# Antibody replacements against an archaeal TrmB-domain protein

The target is an archaeal protein containing the N-terminal domain of the transcription regulator TrmB. The antibody's site covers a helical surface rich in arginine, an adjoining loop and the edge of a nearby strand.

Target sequence: MSNPLGELVKALEKLSFKPSDVRIYSLLLERGGMRVSEIARELDLSARFVRDRLKVLLKRGFVRREIVEKGWVGYIYSAEKPEKVLKEFKSSILGEIERIEKMFTD

Starting antibody Fv: VH: QVQLVQSGAEVKKPGASVKVSCKGSGYNFINHGTHWVRQAPGQRLEWIGEIDLSADETKYNQKFKGRVTLTVDISASTAYMELSSLRSEDTAVYYCARLGHTDSLDIWGQGTLVTVSS VL: DVVMTQSPLSLPVTPGEPASISCRSSQSLVAEDGYTVLNWYLQKPGQSPQLLIYGASNRDSGVPDRFSGSGSGTDFTLKISRVEAEDVGVYYCMQSFQSPSTFGQGTKVEIK

Modelled complex:
């Protein structure tokens, strides 16, 4: 069994955001649906980095995407509503707390 | 104006090392990866590697991984490529290039000729 | 490694005539967001490469509209509707979707 303190640190890292995640979410909330390259240009980040962060945000339920055809067929990304994001984040936190608590109980 | 300016030409003997500098200006240097590409006489362009501090990534073409080291001096907005254990086949023009917002190398340095001869 | 194959390797053209260059990749270049990570460069004699087309079909700023790119998946084409003397040089396709990034062999365009 792994070190309980080490597992707590991993859980906290899993729940944390990169500063760029906040910038991406806020931009999408303000502007609506955007392509990866548009987000990258606005925030002065690489497209590959933006794709990586959007993948994480999509998995965590903070953004959604839809297929559009505008020049080429591909996704635009949009922010989920703040209340939905808070619900997903709260659920993630509670899930990790329960997992760690289970490790300390007999 | 966005530009990359490289150090001057080098002449080296086999077995030596060379370190090429690439100074970026006119853009936020740490937000863009710097790529390195070389071109031997009469040959195609060949990707050497990339260093991107914003993504915390340094990647090397396996062909060169054991001999190439990519570094960055943030305060000087300068990227460096060091190639060790030089061979005559390493004679080439070495370019640095910036990765733009569209997964493309949109700004290139002027190139640095490295000649390896005995 | 993703192999990039260009044809033709040599393309003599008469000024004012069209030119077409093919590029094929050994794997799909479509990223998770649907973007095709395929770029075209021109290296004029004695110069550094310069970006012409990004995302298979988008002209970089300042690139004349006689240049156009097309294709999807693994088959790509660069067209020059009317070749001018300043268009001579070597044209490269490049993928930067998978590491290592790789270039085609180059297509040398020259005036005949």

Every structure and binding effect described here is a model's prediction, and none has been measured in an experiment. Antibody residues are labelled VH or VL and numbered sequentially along each chain, while residues without a chain label belong to the target. Each mutant is made from and compared with the parent, meaning the best design up to that point.

At the start, VH Asn31, VH His32 and VH His101 gather around Asp44 in the target's loop. VH Glu50 and VH Glu57 pair with Arg48 on the following helix, and VH Asp103 and VL Asp33 pair with Arg51.

## VH Asn28Tyr + VH Glu57Gln

The mutant carrying VH Asn28Tyr + VH Glu57Gln underperforms the parent in silico. VH position 28, in CDR-H1, only grazes Asp44 with either side chain. In CDR-H2, glutamine keeps roughly the shape of VH Glu57 but lacks its charge, and the salt bridge to Arg48 disappears. That loss is the likelier cause, even with a new hydrogen bond from VH Asp103 to the Arg48 backbone, though neither replacement is tested alone.

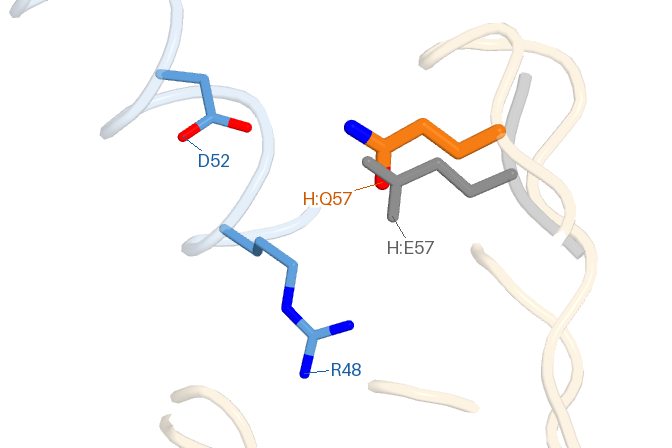
VH Glu57Gln beside target Arg48 and Asp52, with the old side chain in gray, the new one in orange and target residues in blue. These views use one predicted model apiece and draw its polar contacts as dashes; the text counts only contacts that most of the models share.

## VL Gly34Phe

VL Gly34Phe, in CDR-L1, underperforms in silico. Where glycine just brushes the target, phenylalanine lies against Ile67, Val73, Gly74 and Tyr75. Meanwhile VL Ala31 loses its contact with Arg51, and VL Asp33 loses both its contact with Val36 and its backbone hydrogen bond to Tyr75. The ring seems to gain surface at the price of unseating the rest of its loop.

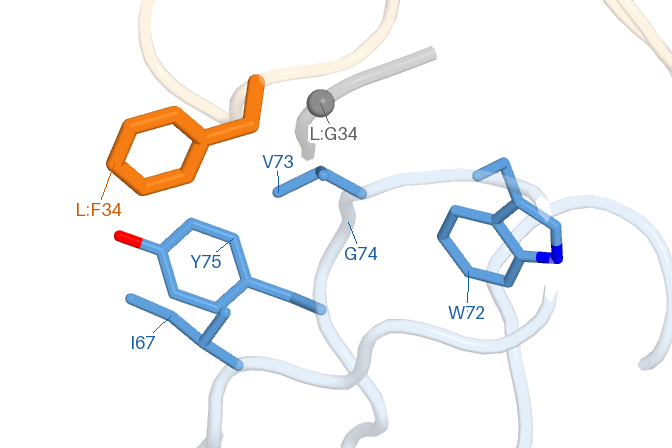
VL Gly34Phe with target Ile67, Trp72, Val73, Gly74 and Tyr75.

## VH Asp52Ile

With VH Asp52Ile, the design comes out level with the parent in silico. This CDR-H2 aspartate has only a glancing contact with Ser46, whereas isoleucine rests against Arg48. Trading a charge for some nonpolar contact brings no clear benefit, so the aspartate stays.

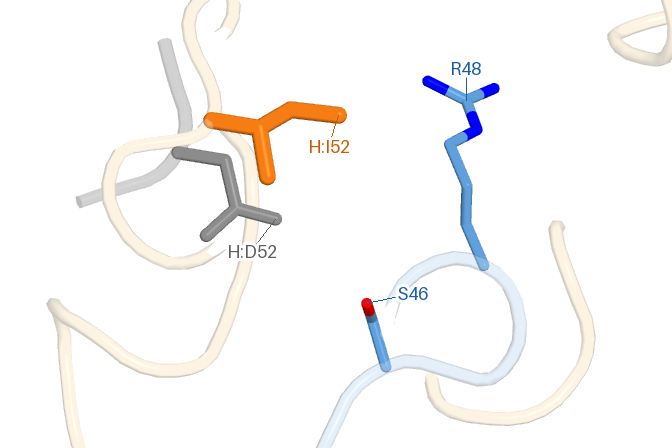
VH Asp52Ile near target Ser46 and Arg48.

## VH Asn31Asp

In silico, VH Asn31Asp underperforms the parent. The CDR-H1 asparagine hydrogen-bonds to both the backbone and the side chain of Asp44. Aspartate loses both bonds and leans on Leu45 instead, although VH Asp103 picks up a bond to the Arg48 backbone. The probable trouble is the loss of the amide's hydrogen-bond donor, perhaps compounded by placing one negative charge near another.

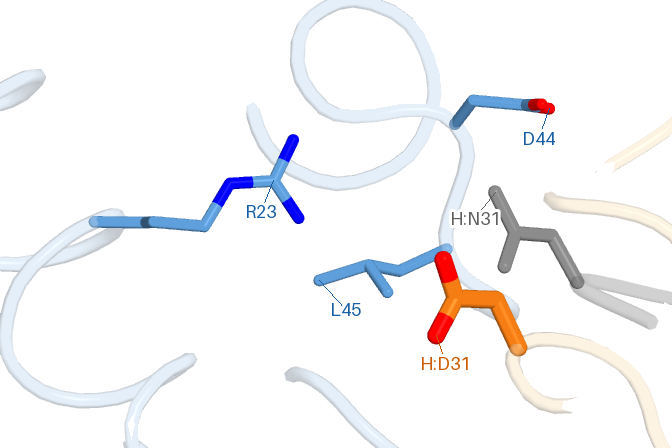
VH Asn31Asp with target Arg23, Asp44 and Leu45.

## VH His32Arg

VH His32Arg performs about as well as the parent in silico and is not kept. The histidine's hydrogen bond to Asp44 becomes a salt bridge, and VH Ala55 gains contact with Phe49. VH His101 gives up its own bond to Asp44 for bonds to the backbones of Ala40 and Leu45. These exchanges may cancel out, a reminder that a new salt bridge need not be a net gain.

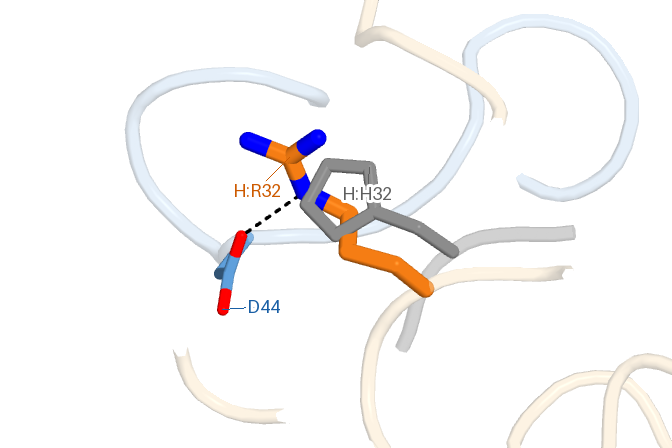
VH His32Arg beside target Asp44.

## VH His101Tyr + VL Asp33Gln

Combining VH His101Tyr + VL Asp33Gln gives a mutant that underperforms by a wide margin in silico. In the parent, VH His101 of CDR-H3 sits against Ala40 and Arg41 and bonds to Asp44. VL Asp33 forms a salt bridge with Arg51, touches Val36 and Tyr77, and shares a backbone hydrogen bond with Tyr75.

The mutant cannot be placed reliably on the target, so its contacts are unknown. Crowding by the larger ring and loss of the negative charge are both plausible causes.

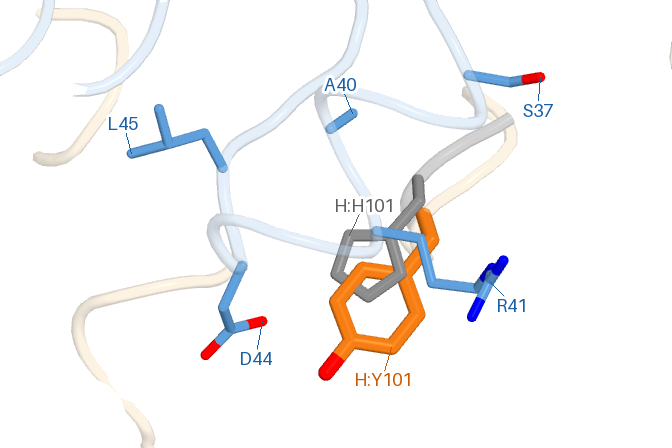
VH His101Tyr laid onto the parent's pose, with target Ser37, Ala40, Arg41, Asp44 and Leu45.

## VH Ser54Met

VH Ser54Met outperforms the parent in silico and is carried forward. The small CDR-H2 serine scarcely reaches Phe49, while methionine settles against both Leu45 and Phe49. A long, flexible, nonpolar side chain appears well suited to this hydrophobic patch. VH Asp103 also gains a hydrogen bond to the Arg48 backbone, but that bond turns up in underperforming mutants too, so the new packing is the better explanation.

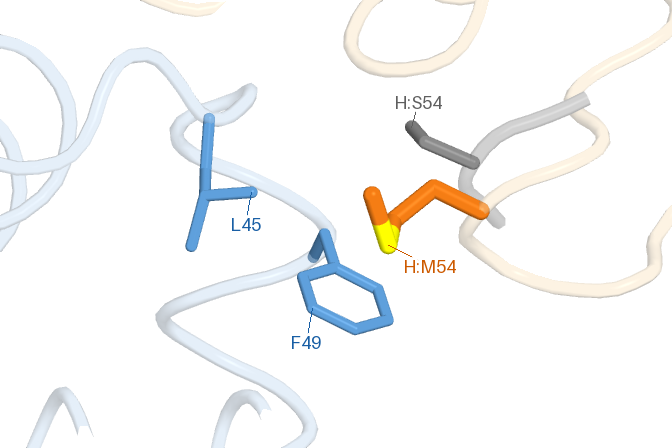
VH Ser54Met with target Leu45 and Phe49.

## VH Asp52Glu

On the new parent, VH Asp52Glu makes little difference in silico. The extra methylene lets the carboxylate hydrogen-bond to Ser46, which aspartate hardly touches. The bond may only just repay the cost of ordering a longer side chain and stripping water from it. Aspartate is retained.

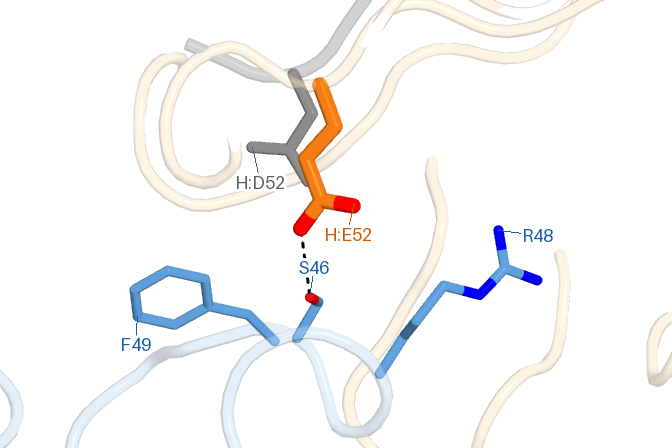
VH Asp52Glu among target Ser46, Arg48 and Phe49.

## VH His101Thr

The VH His101Thr mutant outperforms in silico and becomes the parent. Threonine gives up the histidine's hydrogen bond to Asp44 but still nestles against Ala40, Arg41 and Asp44. It adds contact with Leu45 and a backbone-to-backbone hydrogen bond with Ala47.

Nearby, VH Asp103 gains a bond to the Ala47 backbone and contact with Arg48, and VH His32 closes onto Asp44, while VL Glu32 loses its packing against Lys55. The smaller residue probably lets CDR-H3 sit closer to the target's main chain.

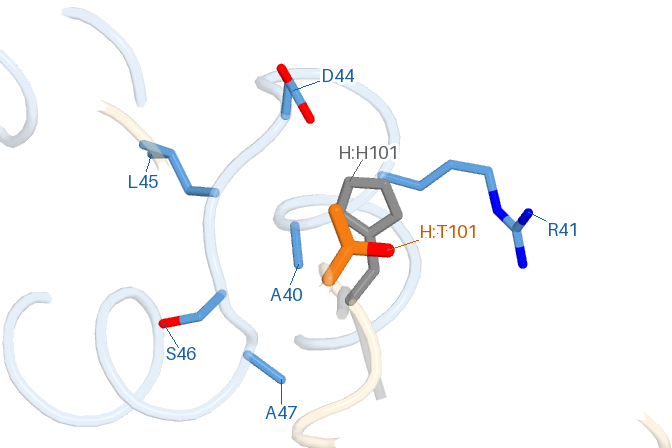
VH His101Thr with target Ala40, Arg41 and the stretch from Asp44 to Ala47.

## VH Asn31Ser

VH Asn31Ser underperforms in silico. In this parent, the asparagine hydrogen-bonds to the Asp44 backbone and rests on Leu45. Serine only skims Asp44, Leu45 and Ser46. It can donate a hydrogen bond but is presumably too short to do so here. Together with the aspartate result, this suggests that the position needs both a donor and enough reach.

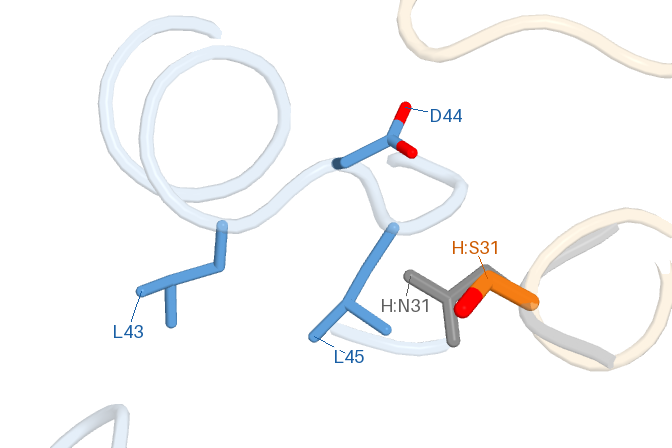
VH Asn31Ser beside target Leu43, Asp44 and Leu45.

## VH Gly33Ser + VL Ser101Phe

Together, VH Gly33Ser + VL Ser101Phe outperform the parent in silico, and both are carried forward. Neither original residue has a steady contact with the target. The new CDR-H1 serine hydrogen-bonds to Arg48, and the CDR-L3 phenylalanine just reaches the same arginine. The hydrogen bond is the more visible change, but the ring could help shape the space around Arg48, and their contributions cannot be separated.

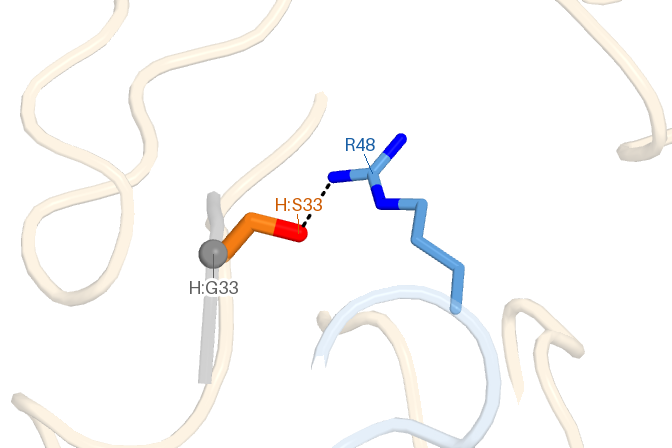
VH Gly33Ser beside target Arg48.

## VH His32Tyr + VL Glu32Ile

In silico, VH His32Tyr + VL Glu32Ile underperforms severely. The parent's VH His32 touches and hydrogen-bonds to Asp44, and its VL Glu32 forms a salt bridge with Lys55. No trustworthy pose emerges for the mutant. Isoleucine cannot keep a salt bridge and tyrosine needs more room than histidine, so either replacement, or both, could be responsible.

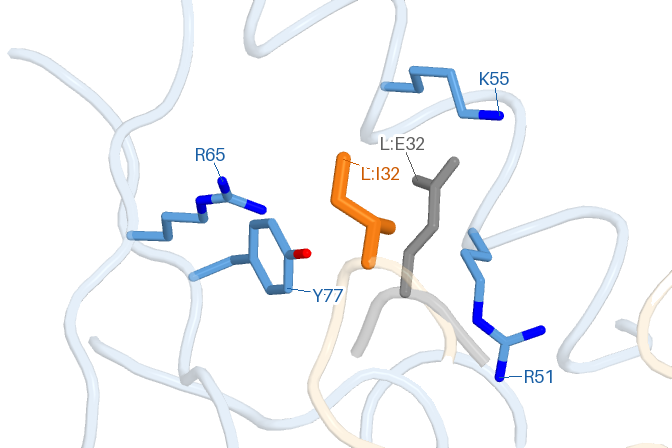
VL Glu32Ile with target Arg51, Lys55, Arg65 and Tyr77.

## VL Glu32Asp

VL Glu32Asp roughly matches the parent in silico, and glutamate stays. The shorter acid preserves the salt bridge to Lys55, suggesting that side-chain length matters little here as long as the charges can meet.

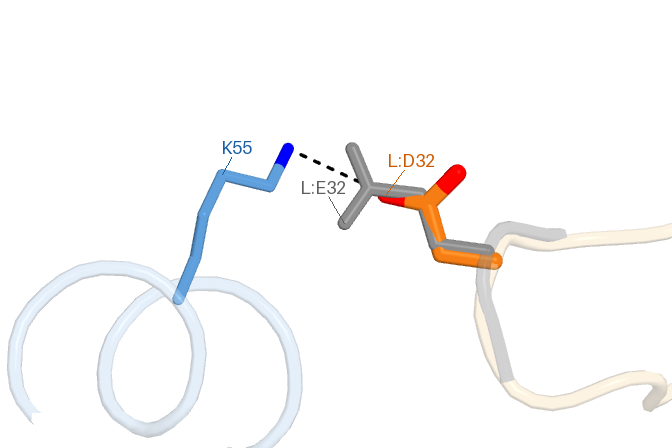
VL Glu32Asp beside target Lys55.

## VH His32Tyr + VL Ala31Trp

The VH His32Tyr + VL Ala31Trp mutant greatly underperforms in silico. Tyrosine keeps the histidine's interactions with Asp44 and extends to Leu45 and Ser46, while tryptophan lies against Arg51 as alanine does. These local contacts do not explain the drop.

The losses lie elsewhere. Arg48 loses its hydrogen bond with VH Ser33 and the salt bridge that VH Asp52 makes in this parent, and VH Leu99 comes away from Ser46. Arg48 instead engages the backbone of VL Ser96 and the side of VL Phe101. Added bulk may be shifting the centre of the interface. The tyrosine now appears in two heavily underperforming mutants, which makes it suspect, but it is never tested alone.

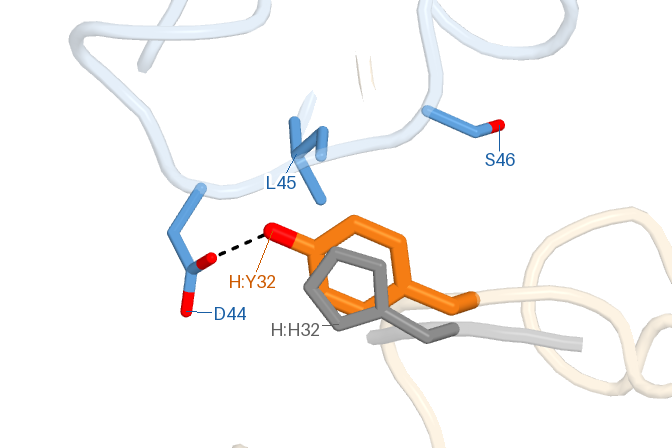
VH His32Tyr with target Asp44, Leu45 and Ser46.

## VH Asp103Pro + VL Glu32Leu

With VH Asp103Pro + VL Glu32Leu, the design underperforms sharply in silico. In the parent, VH Asp103 fits against Ala47 and Arg48, hydrogen-bonds to their backbones and forms a salt bridge with Arg51, while VL Glu32 pairs with Lys55. The mutant's modelled complex is too uncertain to read. Removing two acids that face a basic helix is a likely cause, and proline may also distort CDR-H3, but the blame cannot be divided.

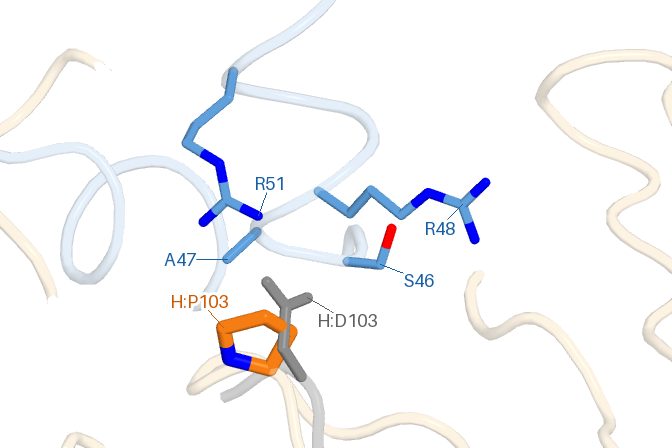
VH Asp103Pro with target Ser46, Ala47, Arg48 and Arg51.

## VH Gly33Ser + VH Ser54Met + VH His101Thr + VL Ser101Phe

The best design of the series carries these four replacements. It far outperforms the starting antibody in silico, and its interface is predicted with confidence.

Final sequence: VH: QVQLVQSGAEVKKPGASVKVSCKGSGYNFINHSTHWVRQAPGQRLEWIGEIDLMADETKYNQKFKGRVTLTVDISASTAYMELSSLRSEDTAVYYCARLGTTDSLDIWGQGTLVTVSS VL: DVVMTQSPLSLPVTPGEPASISCRSSQSLVAEDGYTVLNWYLQKPGQSPQLLIYGASNRDSGVPDRFSGSGSGTDFTLKISRVEAEDVGVYYCMQSFQSPFTFGQGTKVEIK

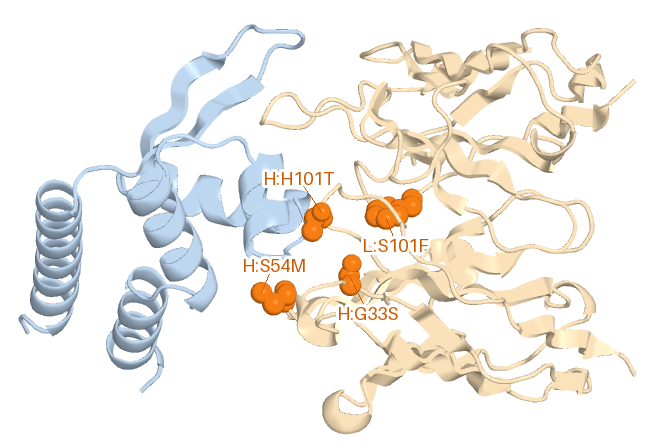
The whole final complex, with the target in pale blue, the antibody in pale orange and the side chains that differ from the start as orange spheres.

## What this target wants from a binder

Along the basic helix, the predictions favor acidic and polar partners. Arg48 is met by VH Glu50, VH Asp52 and the hydroxyl of VH Ser33. Arg51 pairs with VH Asp103 and VL Asp33, both of which also bond to the target's backbone. Lys55 accepts either glutamate or aspartate at VL position 32.

Around the Asp44 loop, they favor hydrogen-bond donors and a close fit: asparagine at VH position 31, histidine at VH position 32 (arginine does as well in the starting design) and a compact threonine at VH position 101. The clearest place for nonpolar bulk is VH position 54, where methionine covers Leu45 and Phe49.

The predictions argue against aspartate or serine at VH position 31 and against phenylalanine in place of VL Gly34. With less certainty, since the evidence comes from paired replacements, they also disfavor removing the acids at VH positions 57 and 103 or VL positions 32 and 33, and placing large aromatics at VH positions 32 and 101 or VL position 31. An added contact seems most useful when it leaves the surrounding salt bridges and backbone hydrogen bonds in place.